Interviewer: The target is the Hpt domain-containing protein from Hypnocyclicus thermotrophus.

Target sequence: MVIIMTNEELKKIFLENNNKILNNLDKNNDNYRQAIHKLCSIAMCFDDDIVIDLSIEIAENKENKKLVKEKLDNLNNYIQINYKNY

Starting nanobody: QVQLQESGGGLVQPGGSLRLSCAASGSISGARLMGWYRQAPGKQREPVAISVRGGRTGYAEPVKGRFTISRDNAQNKVYLQMNSLKPEDTAVYYCWLDVPGQAPNSWGQGTQVTVSS

Here is the predicted structure of the unmutated complex.
């Protein structure tokens, strides 16, 4: 219970990690690999199959930078609309 | 490869309505997620509306109650009905979709919506 974040905190952390992925798309560095690794872990906290499945697909295709960018952009759009502040 | 083509934009007075269409070159019935975003000059892209497989929809706060997203799987089209338009709705509107297991195709060129008295 105490470990569970608010939706607002979870959204912020997820979007920040997604920005790290986007900012490191053209780099083969530890920041990209770490951000991709965190993607699925943070996604599981949403308890939302769309967030989870899309994040897994991104992580499984981390070497396809065009796919990562486009699906991550779509995921960000979904998060911003579907997870609003209350 | 699925291509998306937006249409239906134009110049309209405040309080007016427009219906945007997004034609897909392939089936949209397998899409997990689809939606609209917009970008005004000098501003960041912002999400507008989403449609989830199963029929659930969601809207950004500035457009709730005024805009409605819908889809026609048989014709492979996504729509955005925009009512009670305001000058702040002025932007280029883009549709997008996500199909599991497929790379996203190219986004369309968008359709300009201009709301001005």
């Amino acid at each position: 219970m105490v470990i569970i974040m608010t939706n607002e905190e979870l959204k912020k952390i997820f979007l920040e990690n997604n920005n790290k992925i986007l900012n490191n798309l053209d780099k083969n560095n530890d920041n990209y690999r770490q951000a991709i690794h965190k993607l699925c872990s943070i996604a599981m906290c949403f308890d939302d199959d769309i967030v989870i499945d899309l994040s897994i697909e991104i992580a499984e295709n981390k070497e396809n930078k065009k796919l990562v960018k486009e699906k991550l952009d779509n995921l960000n759009n979904y998060i911003q609309i579907n997870y609003k502040n209350y | 490869q699925v291509q998306l083509q937006e249409s239906g934009g134009g110049l309209v007075q405040p309080g007016g309505s427009l219906r945007l269409s997004c034609a897909a070159s392939g089936s949209i019935s397998g899409a997990r997620l689809m939606g609209w975003y917009r970008q005004a000059p000098g501003k960041q892209r912002e999400p507008v509306a989403i449609s989830v497989r199963g029929g659930r929809t969601g809207y950004a706060e500035p457009v709730k109650g005024r805009f409605t997203i819908s889809r026609d799987n048989a014709q492979n089209k996504v729509y955005l009905q925009m009512n009670s338009l305001k000058p702040e709705d002025t932007a280029v509107y883009y549709c997008w979709l996500d199909v599991p297991g497929q790379a996203p195709n190219s986004w369309g060129q968008g359709t300009q919506v201009t709301v001005s008295s």

Designer: Every structure and binding outcome here is computed rather than measured.

Interviewer: Numbering sequentially along each chain, the first step is Leu33Asn/Tyr59Arg/Pro104Ser in the binder. Leu33 rests against target Ile50 and Tyr78, while the other two only graze the target. How does this compare with the start?

Designer: It is predicted to bind far worse, so the start stays. No reliable bound arrangement emerges. Losing leucine's hydrophobic contacts may matter, but the three effects can't be separated.

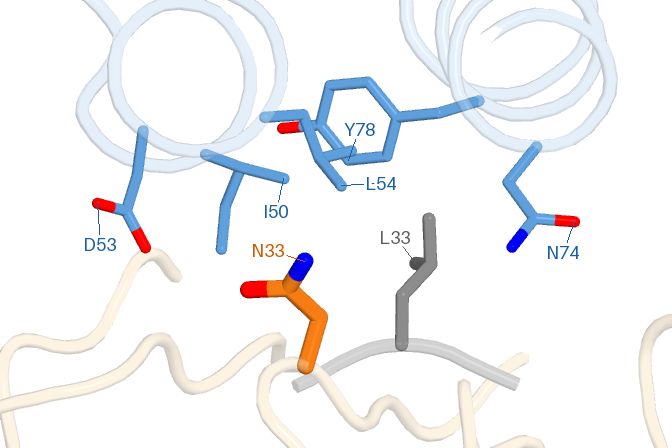
Leu33Asn is shown with the old side chain gray, the new one orange, and target residues, including Ile50 and Tyr78, blue. The close-ups each come from a single predicted structure, whose polar contacts are dashed; some don't hold up in repeat predictions, and the text doesn't count them.

Interviewer: Binder Asp98, in CDR3, touches target Leu54 and forms a salt bridge with Lys71. Does Asp98Glu tighten or loosen the complex?

Designer: It tightens the modelled complex and is carried forward. Glutamate keeps both contacts and also lies against target Lys71 and Asn74. Its extra methylene probably improves the fit enough to offset approaching the target's negative Glu57.

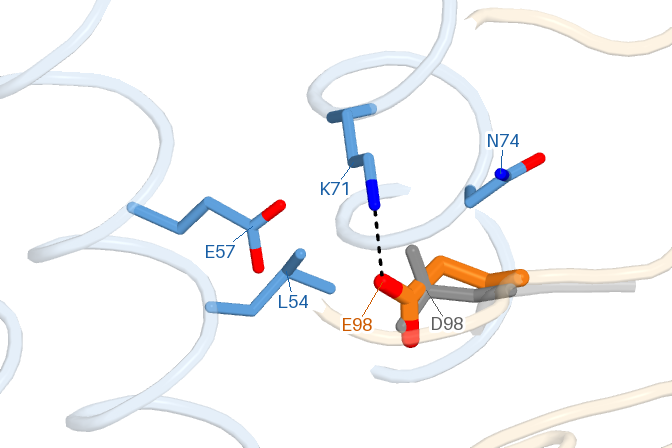
Asp98Glu is shown with target Leu54, Glu57, Lys71 and Asn74.

Interviewer: In CDR1, Arg32 touches target Leu54 and pairs with Glu57, though it sits near positive Lys71. What is the net effect of Arg32Tyr?

Designer: A large predicted loss, so arginine stays. The binder has no convincing placement, plausibly because neutral tyrosine cannot replace the salt bridge.

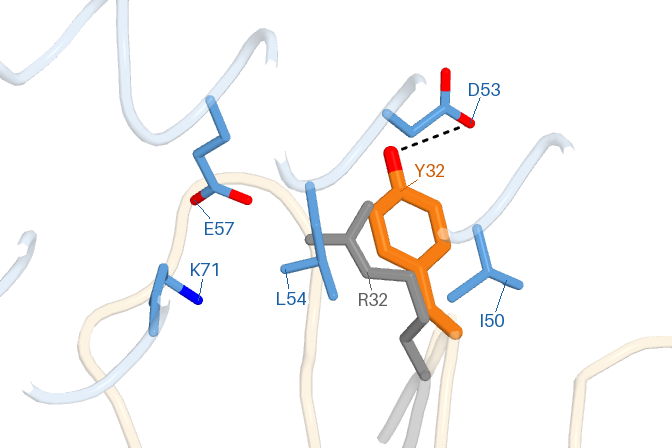
Arg32Tyr is shown with target Leu54, Glu57 and Lys71.

Interviewer: CDR3's Gly101 has a backbone hydrogen bond with target Glu57. Is Gly101His a stronger binder?

Designer: No, it is expected to bind about as well, and glycine stays. Histidine keeps the bond and leans against Glu57, but that extra contact seems to add little.

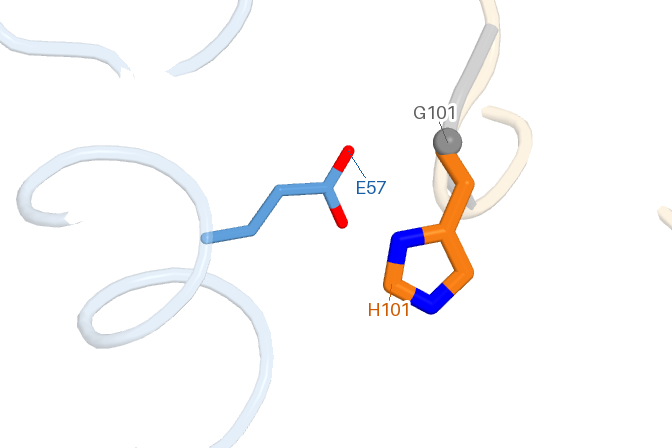
Gly101His is shown with target Glu57.

Interviewer: Arg56, in CDR2, hydrogen-bonds to target Tyr78. How does Arg56Pro compare with the best design so far?

Designer: Predicted binding is worse, and the mutation is dropped. Proline makes no lasting target contact. The missing hydrogen bond is a likely cause, and proline may also constrain the backbone.

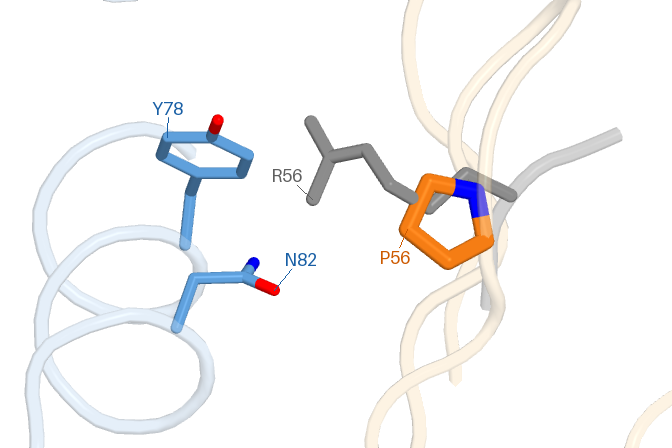
Arg56Pro is shown with target Tyr78 and Asn82.

Interviewer: Binder Glu98 touches target Leu54 and Asn74 and pairs with Lys71. Does Glu98Thr tighten or loosen the complex?

Designer: It greatly loosens the modelled complex, so glutamate stays. Threonine still touches Leu54 and Asn74, but the salt bridge goes, and binder Arg32 loses its hold on target Leu54 and Glu57. Aspartate and glutamate both pair with Lys71, which suggests that negative charge matters here.

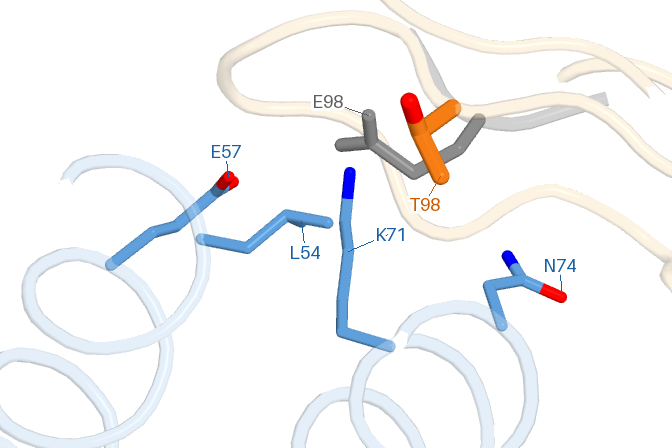
Glu98Thr is shown with target Leu54, Glu57, Lys71 and Asn74.

Interviewer: Pro100, in CDR3, only brushes target Glu57 and Lys71. What is the net effect of Pro100Leu?

Designer: A large loss in predicted binding, so proline stays. Leucine grazes Glu57, and binder Pro104 loses contact with target Lys66. These small changes hardly explain the result; perhaps proline holds the loop in shape.

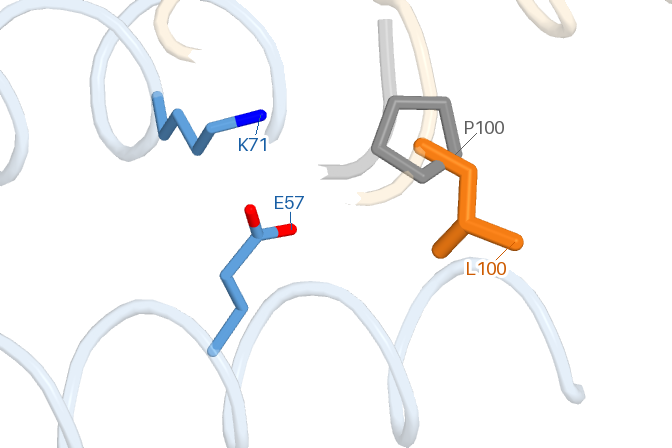
Pro100Leu is shown with target Glu57 and Lys71.

Interviewer: Leu33Ser/Pro100Gly/Gly101Arg changes that proline, the leucine against target Ile50 and Tyr78, and the glycine bonded to target Glu57. Is this a stronger binder?

Designer: No, it is predicted to be much weaker and is set aside. There is no dependable complex to inspect. A floppier CDR3 and lost hydrophobic contact could both contribute.

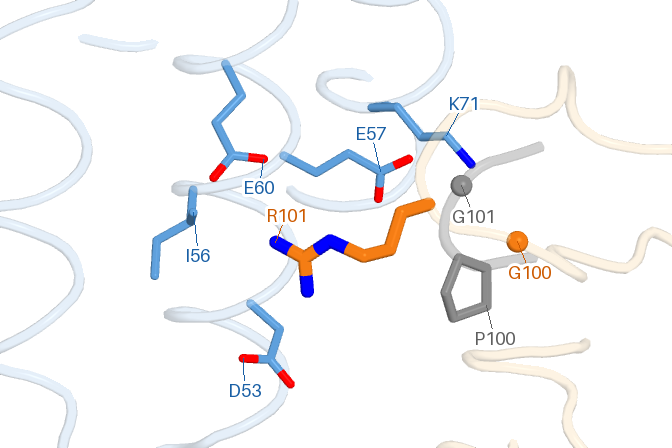
Pro100Gly/Gly101Arg is shown with target Asp53, Glu57, Glu60 and Lys71.

Interviewer: CDR3's Pro104 sits against target Lys66, Leu67 and Glu70. How does Pro104Trp compare with the best design so far?

Designer: It binds far worse in the model and isn't kept. Tryptophan makes only a backbone hydrogen bond with Glu70, while binder Asn105 loses its own. Binder Arg32 and Val52 also part from target Leu54 and Ile50, respectively. The bulky ring may shift the whole nanobody.

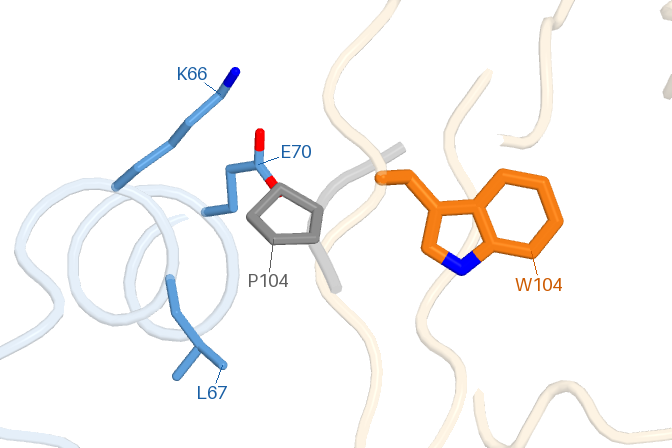
Pro104Trp is shown with target Lys66, Leu67 and Glu70.

Interviewer: Leu33Ile/Glu98Asn/Pro100Ala alters the leucine on target Ile50 and Tyr78, the glutamate paired with target Lys71, and the lightly touching proline. Is the complex tighter or looser?

Designer: Much looser, by prediction, so none is kept. No trustworthy placement emerges. Removing the charge at 98 and the proline at 100 echoes earlier losses, though this step isolates neither.

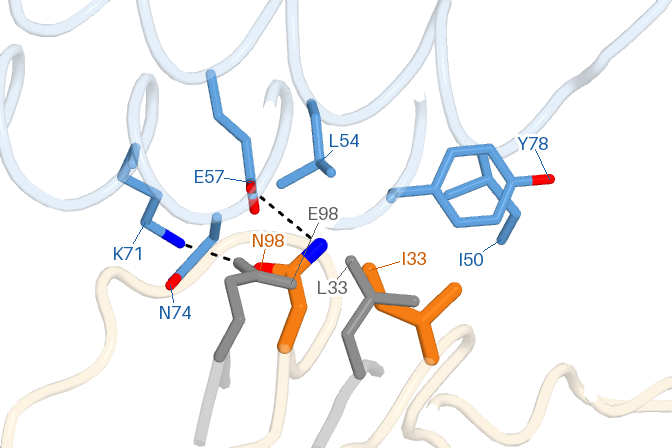
Leu33Ile/Glu98Asn is shown with target Ile50, Lys71, Asn74 and Tyr78.

Interviewer: Binder Pro104 still lies against target Lys66, Leu67 and Glu70. What is the net effect of Pro104Thr?

Designer: A predicted gain, and it is carried forward. Threonine retains only the Lys66 contact, and binder Trp96 parts from target Asn77, so the contacts don't explain it. A small side chain may simply fit where tryptophan cannot.

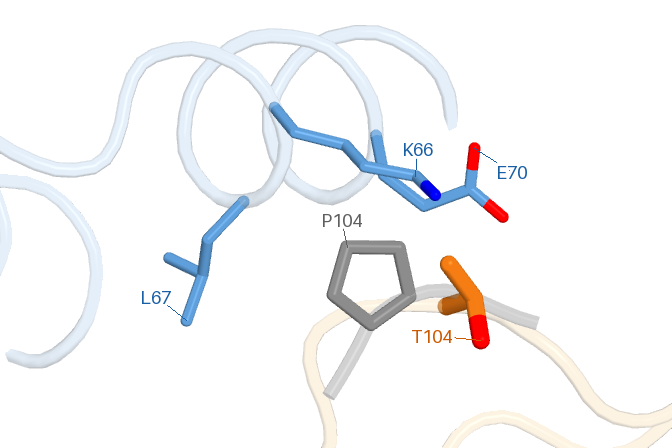
Pro104Thr is shown with target Lys66, Leu67 and Glu70.

Interviewer: Tyr59, in CDR2, scarcely reaches target Ile81. Is Tyr59Asp a stronger binder?

Designer: Yes, it is predicted to be stronger and becomes the best design so far. Aspartate forms a salt bridge and a backbone hydrogen bond with Lys84, in a target loop. Binder Ala60 and Lys64 also settle against target Ile81 and Lys84, respectively. Complementary charge probably draws this edge closer.

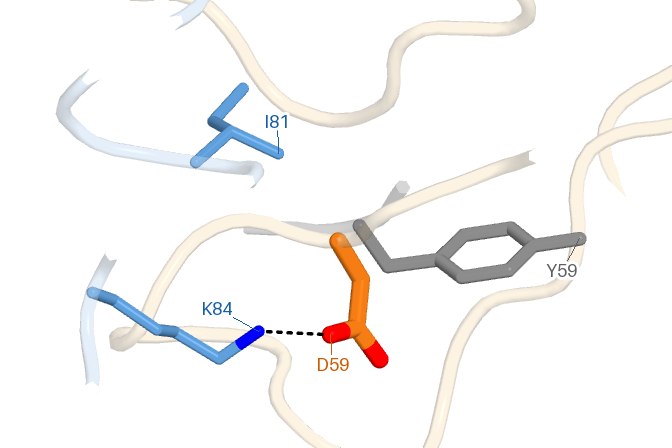
Tyr59Asp is shown with target Ile81 and Lys84.

Interviewer: CDR3's Ala103 touches target Leu67. How does Ala103Val compare with the best design so far?

Designer: Predicted binding is comparable, so alanine stays. Valine reaches target Lys66 as well as Leu67, but binder Asn105 loses its contacts with target Glu70. The changes may cancel.

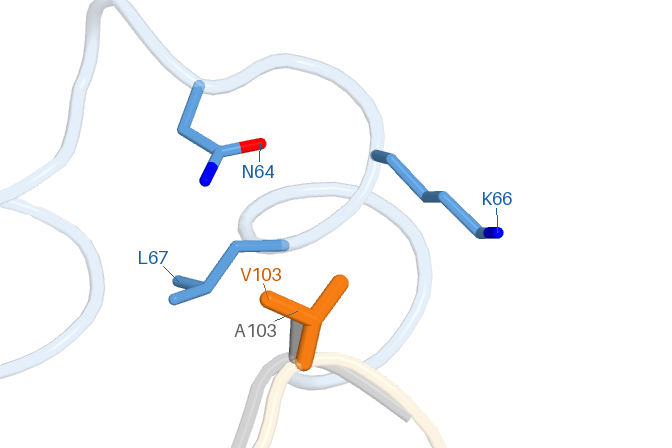
Ala103Val is shown with target Asn64, Lys66 and Leu67.

Interviewer: Asn105, also in CDR3, lies against target Glu70 and hydrogen-bonds to it and Asn74. Does Asn105Ser tighten or loosen the complex?

Designer: Neither; modelled binding is about the same, and asparagine stays. Serine preserves the hydrogen bonds, which suggests that a smaller polar group can do the job.

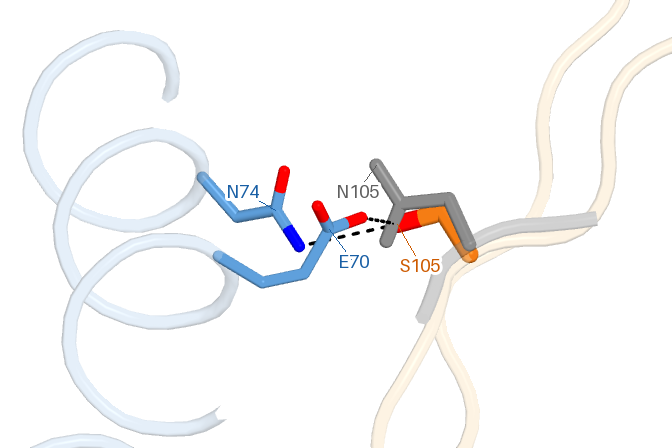
Asn105Ser is shown with target Glu70 and Asn74.

Interviewer: Binder Arg32 now touches target Ile50 and Leu54 and still pairs with Glu57. What is the net effect of Arg32Tyr with Thr104 and Asp59 in the binder?

Designer: Again a large predicted loss, with no well-defined complex, so arginine stays. The gains elsewhere apparently cannot make up for its salt bridge.

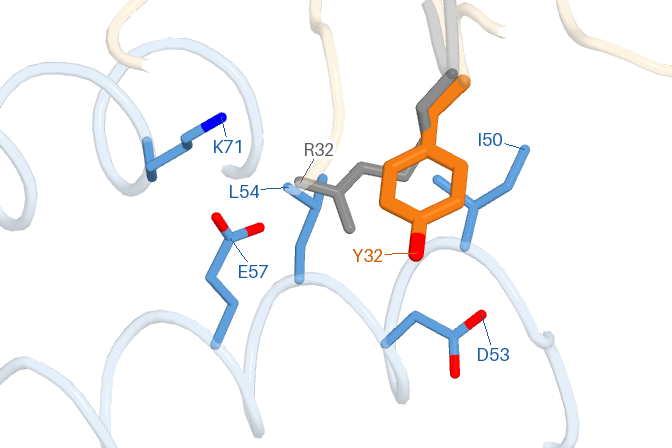
Arg32Tyr is shown with target Ile50, Leu54 and Glu57.

Interviewer: In CDR2, Val52 touches target Ile50 and Tyr78, Gly54 has no stable contact, and Arg56 pairs with target Asp48 and hydrogen-bonds to Tyr78. Is Val52Asn/Gly54Tyr/Arg56Ile a stronger binder?

Designer: Yes, it is predicted to be stronger, and all three are kept. Asn52 retains valine's contacts and hydrogen-bonds to target Tyr78, Tyr54 rests on target Ile50, and Ile56 just skims target Asn82. Asparagine may replace the bond that arginine supplied, unlike in Arg56Pro, but no single mutation can take the credit.

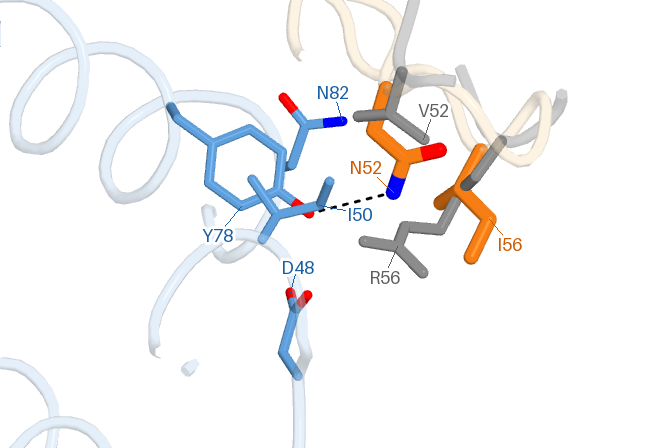
Val52Asn/Arg56Ile is shown with target Asp48, Ile50, Tyr78 and Asn82.

Interviewer: Which design is best overall?

Designer: The one carrying Val52Asn/Gly54Tyr/Arg56Ile/Tyr59Asp/Asp98Glu/Pro104Thr. It is predicted to bind far better than the start, with a confidently modelled interface.

Final sequence: QVQLQESGGGLVQPGGSLRLSCAASGSISGARLMGWYRQAPGKQREPVAISNRYGITGDAEPVKGRFTISRDNAQNKVYLQMNSLKPEDTAVYYCWLEVPGQATNSWGQGTQVTVSS

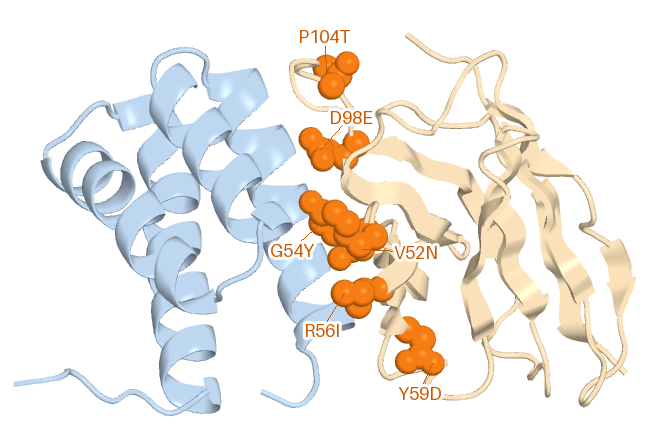
The whole final complex is shown with the target pale blue, the binder pale orange, and side chains that differ from the start as orange spheres.

Interviewer: What does this target want from a binder?

Designer: The predictions favor matched charges across a mostly helical site: binder Arg32 for target Glu57, glutamate at 98 for target Lys71, and aspartate at 59 for target Lys84.

They also favor covering target Ile50, Tyr78 and Ile81. The binder's Leu33 and its own Ile50 supply hydrophobic contact there, and Asn52, Tyr54 and Ile56 are supported as a set. In CDR3, they favor proline at 100 and threonine at 104, while either asparagine or serine at 105 can hydrogen-bond to target Glu70 and Asn74.

They argue against removing the charge at binder positions 32 or 98, and against proline at 56, leucine at 100 or tryptophan at 104. Replacing Leu33 fares poorly too, though it is only tried alongside other mutations. Added contact alone, as with histidine at 101 or valine at 103, brings no predicted gain.